# Substitutions in a nanobody against DsbD

The target was thiol:disulfide interchange protein DsbD from Gammaproteobacteria.

Target sequence: MGQTQAHLNFTQIKNVDELNSALAEAKGKAVMLDLYADWCVACKEFEKYTFSDPQVQSALKETVLLQANVTANNAQDKALLKQLNVLGLPTILFFNQQGQEQPEQRVTGFMDAAAFSAHLRNRQP

Starting nanobody, numbered sequentially rather than by an antibody scheme: QVQLVESGGGLVQAGGSLRLSCAASGRISSNDAMGWFRRAPGKEREFVATIRWSDGRTFYTDSVKGRFTISRDHAKNTVSLQMNSLRPEDTAVYYCAAMLEYTVGGRYFIEFYWGQGTRVTVSA

Here is the predicted structure of the unmutated complex.
Amino acid sequence: MGQTQAHLNFTQIKNVDELNSALAEAKGKAVMLDLYADWCVACKEFEKYTFSDPQVQSALKETVLLQANVTANNAQDKALLKQLNVLGLPTILFFNQQGQEQPEQRVTGFMDAAAFSAHLRNRQP
Amino acid sequence: QVQLVESGGGLVQAGGSLRLSCAASGRISSNDAMGWFRRAPGKEREFVATIRWSDGRTFYTDSVKGRFTISRDHAKNTVSLQMNSLRPEDTAVYYCAAMLEYTVGGRYFIEFYWGQGTRVTVSA
């Protein structure tokens, strides 16, 4: 079925309080947070070429998927980015099954499907 | 650091066209993007269009697809927005933006630079 692609379903969060609530609800599962904006060309490429890939989607099957949409670039968005120490887009944060961020595993900038799949395999011991 | 100067705004009747231009002073690198945002009276600034500096790859907000075209000129260091089939809801101050990406010490940064804006009014 060539033209229908499965899409990853991201839960939207707007601020750190919502992130913390989502992490608490996700205990027992790894969490991925995607920092995204419509004006971010590399974010669109991530969506089109990487998140669409079946191998990437399979690797994320048991991962809770969160997204913060900072397209407005307003004070709320800037505060969120500052609190997370996110300085550019795309940036992808990873949290372990205990809700603890693994900062060494952050992805910044575009990563193709093969590289991202390998990255996801290396997340956990 | 980049300075941005917009031009081309004005008053136009619905169905008409305008072309906005933005001249950048300063360096725009291959991974950087330039684009347009707009702010209608009483509303938050919203994204309109971007273009990647190196390859000209473009993205548009849904409400302007098929009507607006963003382009860039490397030689003039400019970005332009051709706005066709204008509607009263396109009335706004349009801001040129440059989104410059840096990596410093392994850390990834993006900085926004904004023009002062150019007013577009679309009358019924």
């Amino acid at each position: 079925m060539g033209q229908t692609q499965a899409h990853l379903n991201f839960t939207q969060i707007k601020n750190v309080d919502e992130l913390n609530s989502a992490l608490a609800e996700a205990k027992g599962k790894a969490v991925m947070l995607d920092l995204y904006a419509d004006w971010c060309v590399a974010c669109k490429e991530f969506e089109k070429y990487t998140f669409s890939d079946p191998q990437v989607q399979s690797a994320l099957k048991e991962t809770v998927l969160l997204q913060a949409n900072v397209t407005a670039n307003n004070a709320q968005d800037k505060a969120l980015l500052k609190q997370l120490n996110v300085l550019g887009l795309p940036t992808i944060l990873f949290f372990n099954q205990q809700g603890q961020e693994q900062p060494e595993q952050r992805v910044t900038g575009f990563m193709d499907a093969a590289a991202f799949s390998a990255h996801l395999r290396n997340r956990q011991p | 650091q980049v300075q941005l100067v917009e031009s081309g705004g004005g008053l136009v009747q619905a169905g008409g066209s305008l072309r906005l231009s933005c001249a950048a002073s300063g360096r725009i690198s291959s991974n950087d993007a330039m684009g347009w945002f707009r702010r209608a009276p009483g509303k938050e600034r919203e994204f309109v269009a971007t273009i990647r500096w190196s390859d000209g790859r473009t993205f548009y907000t849904d409400s302007v697809k098929g009507r607006f075209t963003i382009s860039r000129d490397h030689a003039k260091n400019t970005v332009s927005l051709q706005m066709n089939s204008l509607r009263p809801e396109d009335t706004a101050v349009y801001y040129c933006a440059a989104m410059l990406e840096y990596t410093v010490g392994g850390r990834y940064f993006i900085e926004f630079y904004w023009g002062q804006g150019t007013r577009v009014t679309v009358s019924a």

All structures and binding effects here were computed, and none was measured experimentally.

## Round 1: Phe59Asp/Arg107Tyr

Binder Phe59 (CDR2) rested against target Val41 and Lys44, while Arg107 (CDR3) grazed target Leu87. With both substitutions in place, predicted engagement was worse than for the starting design, which remained the incumbent. No reliable pose emerged, but aspartate plausibly suited the nonpolar valine poorly.

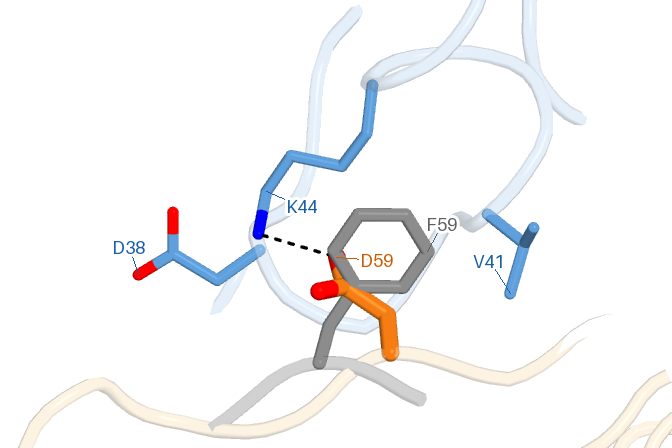
Phe59Asp, with the old side chain gray, the new one orange, and target Asp38, Val41 and Lys44 blue. The close-ups each come from a single predicted structure, whose polar contacts are dashed; the text counts only contacts that most of the models share.

## Round 2: Glu101Tyr/Tyr108Leu

In CDR3, Glu101 skimmed target Leu89, while Tyr108 covered target Gly88, Leu89 and Thr108 and hydrogen-bonded to the Leu89 backbone. Predicted verdict: an equivalent binder, not retained. Tyr101 made only glancing contacts. Leu108 formed a backbone hydrogen bond with target Gly88, perhaps offsetting the lost ring.

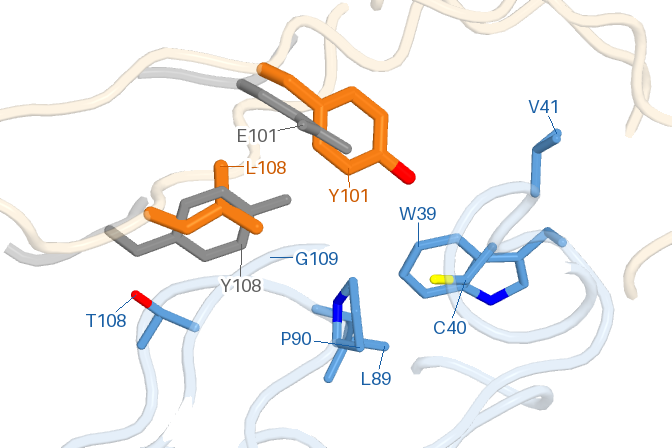
Tyr108Leu/Glu101Tyr near target Trp39, Cys40, Leu89 and Thr108.

## Round 3: Thr58Ala

Thr58 in CDR2 had no persistent target contact. With alanine there, the binder's predicted hold tightened greatly, making this the incumbent. Ala58 also lacked stable contacts, but binder Thr50 gained a hydrogen bond to the target's Trp39 backbone. Binder Arg57 met target Val41 and left the like-charged Lys48. The benefit was probably indirect, through a resettled CDR2.

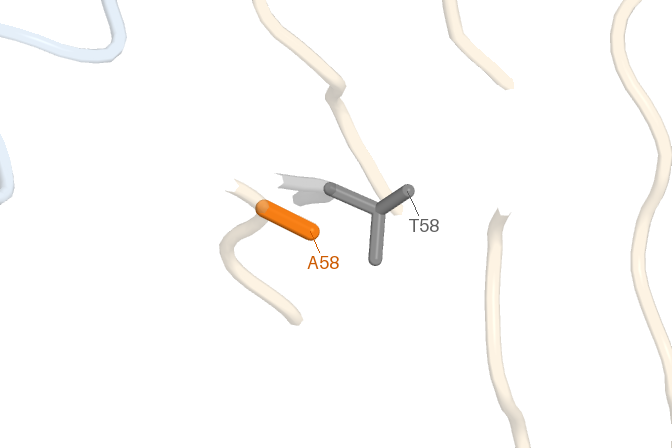
Thr58Ala, with no target residue near enough to draw.

## Round 4: Arg52Lys

Arg52 in CDR2 lay against target Val41 and formed a salt bridge with helical Glu45. With lysine in place, modelled engagement fell below the incumbent's. Lys52 kept the valine contact but lost the bridge, and the contacts gained in round 3 disappeared. Positive charge alone apparently could not replace arginine's reach and forked hydrogen-bonding tip.

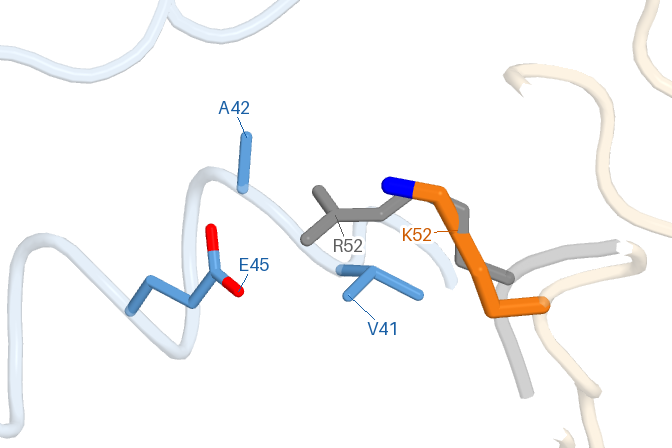
Arg52Lys beside target Val41, Ala42 and Glu45.

## Round 5: Thr50Val/Glu101Ile/Arg107Glu/Ile110Ser

Thr50 (CDR2), Ile110 (CDR3) and, faintly, Glu101 touched target Trp39, while binder Arg107 sat against target Lys82. Predicted verdict: an equivalent binder, leaving the incumbent unchanged. Val50 lost the hydrogen bond but touched target Trp39 and Val41, and Ile101 had no stable partner. Glu107 and, marginally, Ser110 met target Leu87. Gains and losses may have cancelled.

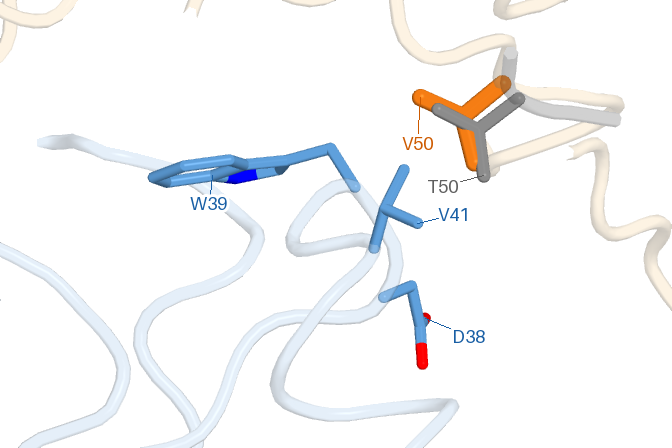
Thr50Val beside target Asp38, Trp39 and Val41.

## Round 6: Gly106Met/Phe112His

In CDR3, Gly106 brushed target Leu87, and Phe112 leaned on target Trp39 and Asn73. With this pair, the computed hold tightened markedly, and both were carried forward. His112 kept those contacts and hydrogen-bonded to Trp39, while Met106 only grazed target Asn85 and Leu87. Binder Phe37 and Tyr108 reached target Thr71 and Val86, respectively. The added bond and packing may have helped, but neither substitution was tested alone.

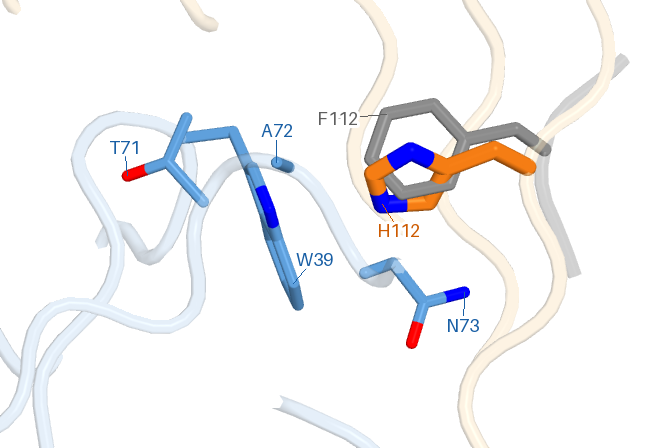
Phe112His near target Trp39, Thr71 and Asn73.

## Round 7: Glu101Gln

Binder Glu101 now rested on target Trp39. With glutamine in place, the target was predicted to be engaged as well as by the incumbent, which stayed. Gln101 kept the contact, suggesting that the charge was dispensable, although binder Arg107 no longer pressed against target Lys82.

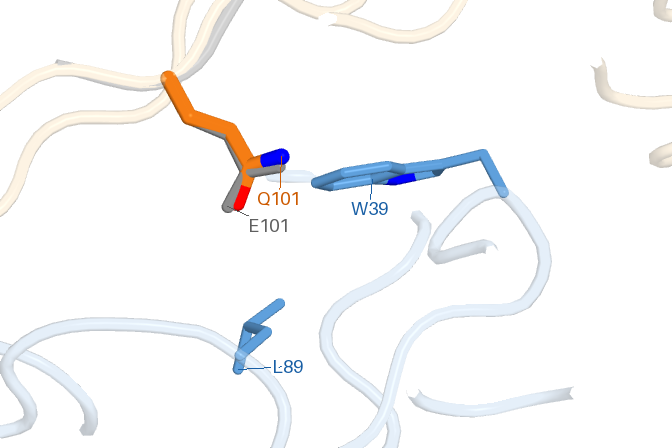
Glu101Gln beside target Trp39 and Leu89.

## Round 8: Arg107Gln/Tyr108Phe/Ile110Phe/His112Met

Binder Arg107 adjoined target Lys82, Tyr108 lined the target's Val86–Leu89 loop, and Ile110 and His112 both met target Trp39 and Asn73. Predicted verdict: an impaired binder, discarded. Phe110 added target Val70 and Leu81, but Phe108 lost Leu89, Met112 lost Trp39 and Gln107 scarcely reached Lys82. Those losses may have outweighed the extra packing.

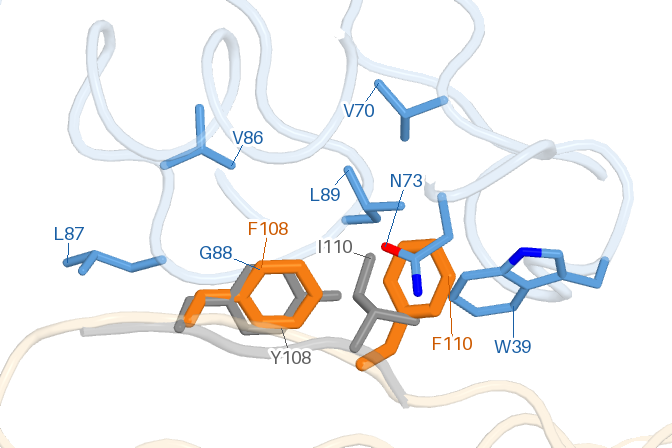
Ile110Phe/Tyr108Phe with target Trp39, Val70, Asn73 and Val86–Leu89.

## Round 9: Glu101Phe

Binder Glu101 bordered target Trp39. With phenylalanine there, the predicted hold loosened sharply. Phe101 still touched Trp39, and binder Ile110 gained target Leu89, but binder Phe59 and Arg107 left target Lys48 and Lys82, respectively. These shifts did not clearly explain so large a drop.

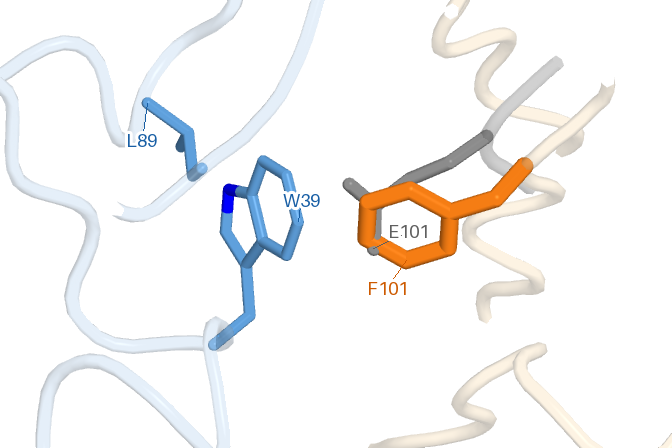
Glu101Phe beside target Trp39 and Leu89.

## Round 10: Arg52Gly/Glu101Leu

Binder Arg52 contacted target Val41 and Glu45, and Glu101 contacted target Trp39. With both replaced, computed engagement was far worse than the incumbent's. The pose was too uncertain to assign contacts. Removing the salt bridge was a likely cause, given round 4, though Leu101 may have contributed.

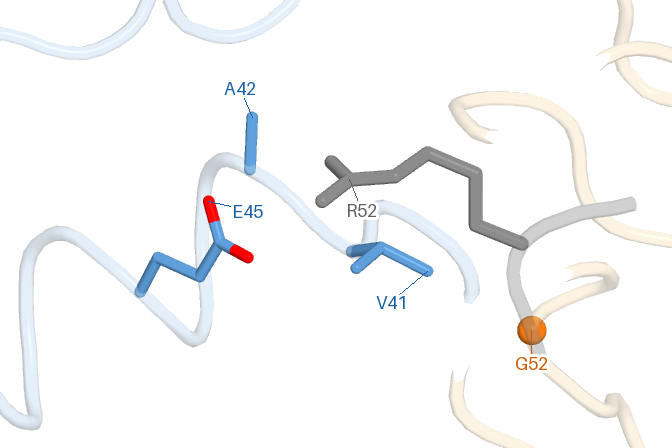
Arg52Gly beside target Val41, Ala42 and Glu45.

## Round 11: Arg57Trp

Arg57 in CDR2 touched target Val41 and hydrogen-bonded to target Tyr49, again near the positive Lys48. Predicted verdict: a severely impaired binder. Trp57 spread over target Val41, Lys44, Glu45 and Lys48, and the pose shifted. CDR3 gained contacts, but binder Thr50 lost its hydrogen bond, Phe37 left target Thr71 and Phe59 left target Glu45. The bulky ring probably displaced the binder.

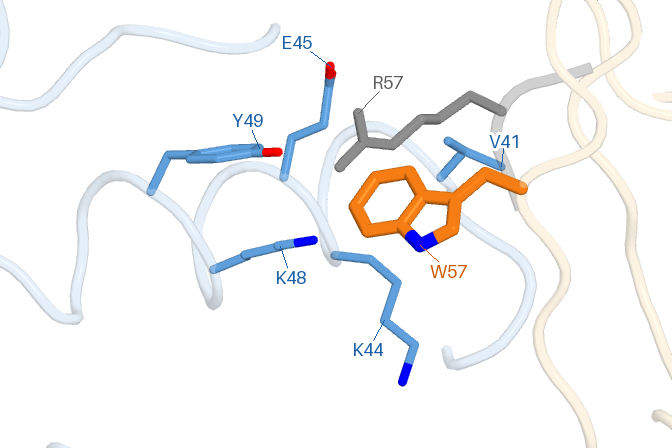
Arg57Trp with target Val41, Lys44, Glu45, Lys48 and Tyr49.

## Round 12: Met99Lys

Met99 in CDR3 nestled against target Trp39. With lysine there, the modelled hold loosened greatly. Lys99 still reached Trp39, but binder His112 lost its hydrogen bond to that residue. Partly burying a charge in place of nonpolar methionine was probably costly.

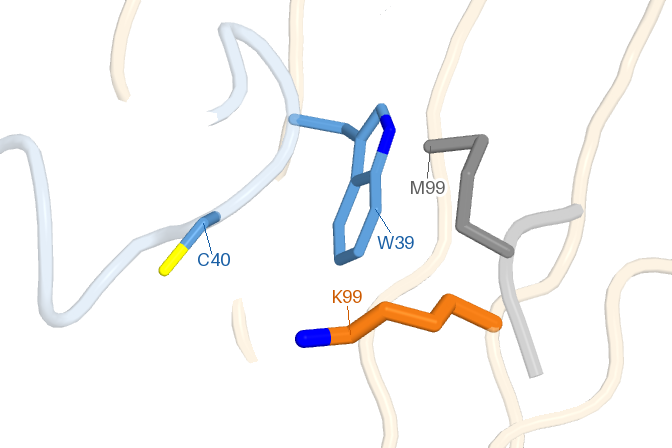
Met99Lys beside target Trp39 and Cys40.

## Round 13: Glu101Gln/Arg107Asp/Phe109Ile/His112Ile

Binder Glu101 and His112 touched target Trp39, Arg107 faced the target's like-charged Lys82, and Phe109 (CDR3) had no lasting contact. With these substitutions in place, predicted engagement improved, and the variant became the incumbent. Asp107 formed a salt bridge with Lys82. Gln101 stayed on Trp39, Ile112 kept histidine's packing without its hydrogen bond, and Ile109 remained unengaged. Turning repulsion into attraction was a plausible cause, though not an isolated one.

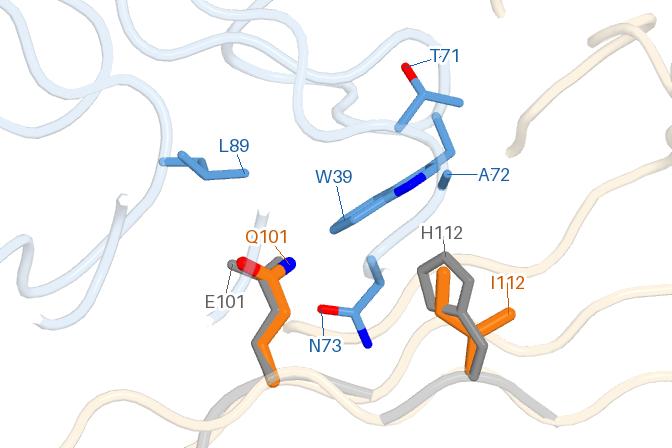
His112Ile/Glu101Gln near target Trp39, Asn73 and Leu89.

## Round 14: Gln101Val

Binder Gln101 lay against target Trp39. Predicted verdict on the valine variant: an impaired binder. Val101 kept that contact, but binder Tyr108 lost target Val86. The short, branched side chain may have altered how CDR3 sat.

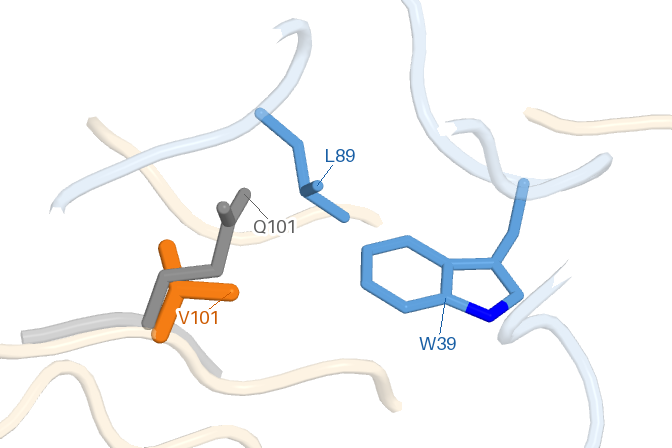
Gln101Val beside target Trp39 and Leu89.

## Round 15: Asp107Gly/Tyr108Pro/Glu111Arg/Ile112Met

In CDR3, Asp107 paired with target Lys82, Tyr108 covered target Val86–Leu89, Glu111 grazed target Asn73, and Ile112 touched target Trp39 and Asn73. With all four replaced, the predicted hold loosened drastically. Gly107 and Pro108 only brushed target Leu87, Arg111 found no stable partner, and Met112 kept its position's contacts. Losing the salt bridge and tyrosine probably outweighed new contacts elsewhere with target Leu89.

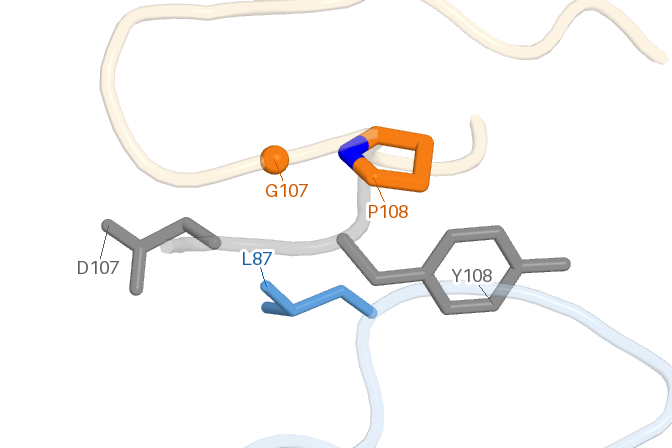
Tyr108Pro/Asp107Gly near target Leu87, with the old binder overlaid on the new pose.

## Round 16: Ile51Val/Phe59Tyr/Tyr108Ile/Glu111Thr

Binder Ile51 (CDR2) and Glu111 skimmed target Val41 and Asn73, respectively. Phe59 spanned target Val41, Lys44, Glu45 and Lys48, while Tyr108 lined target Val86–Leu89. With these substitutions in place, modelled engagement fell far below the incumbent's. Tyr59 kept only Val41 and Lys44, and Ile108 only Leu87 and Gly88, with a backbone bond to the latter. Val51 still skimmed Val41, and Thr111 lost contact. Reduced coverage of both patches was the likely cost.

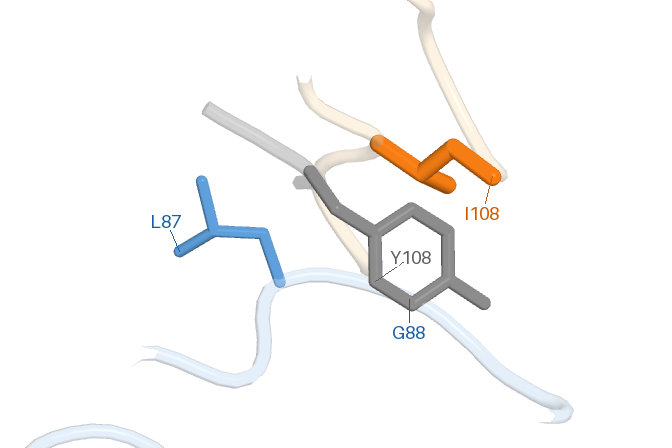
Tyr108Ile near target Leu87 and Gly88, with the old binder overlaid on the new pose.

## Round 17: Ile51Val

Binder Ile51 scarcely reached target Val41. With valine there, the predicted hold was essentially unchanged, and the incumbent stayed. Val51 made the same faint contact, suggesting that the other substitutions drove the loss in round 16.

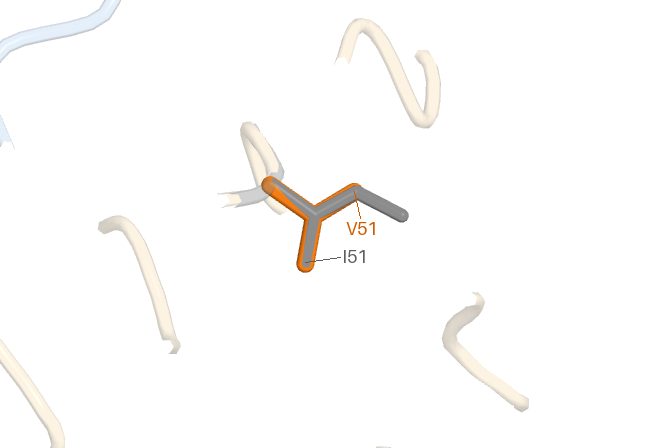
Ile51Val, with no target residue near enough to draw.

## The final design and what DsbD asks of a binder

The best design came from round 13 and carried Thr58Ala/Glu101Gln/Gly106Met/Arg107Asp/Phe109Ile/Phe112Ile. It was predicted to bind far better than the start, with a confidently modelled interface.

Final sequence: QVQLVESGGGLVQAGGSLRLSCAASGRISSNDAMGWFRRAPGKEREFVATIRWSDGRAFYTDSVKGRFTISRDHAKNTVSLQMNSLRPEDTAVYYCAAMLQYTVGMDYIIEIYWGQGTRVTVSA

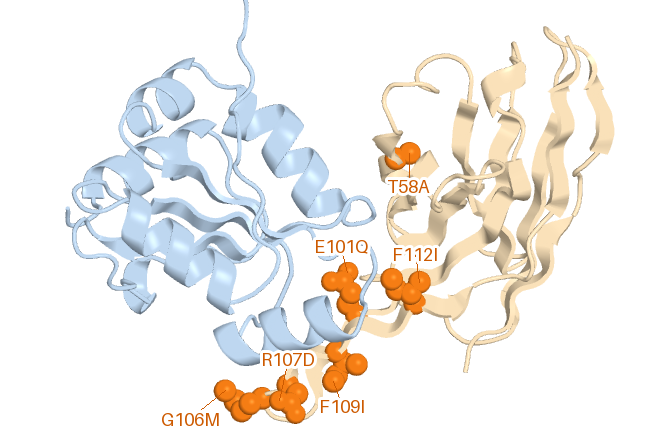
The final complex, with the target pale blue, the binder pale orange and side chains that differ from the start as orange spheres.

The predictions favored surrounding target Trp39 with mostly nonpolar binder side chains: framework Phe37 and Phe47, plus Met99, Ile110 and Ile112, supported by polar Thr50 and Gln101. Along the target's Val41–Tyr49 helix, they favored binder Arg52 for its salt bridge, Arg57 and Phe59 for packing, and a small alanine at 58. Binder Tyr108 suited the target's Val86–Leu89 loop and Asp107 complemented target Lys82, although both positions were only varied alongside others.

They disfavored lysine at binder positions 52 and 99, tryptophan at 57, and phenylalanine or valine at 101. Combinations placing aspartate or tyrosine at 59, or proline or isoleucine at 108, were also predicted to weaken binding.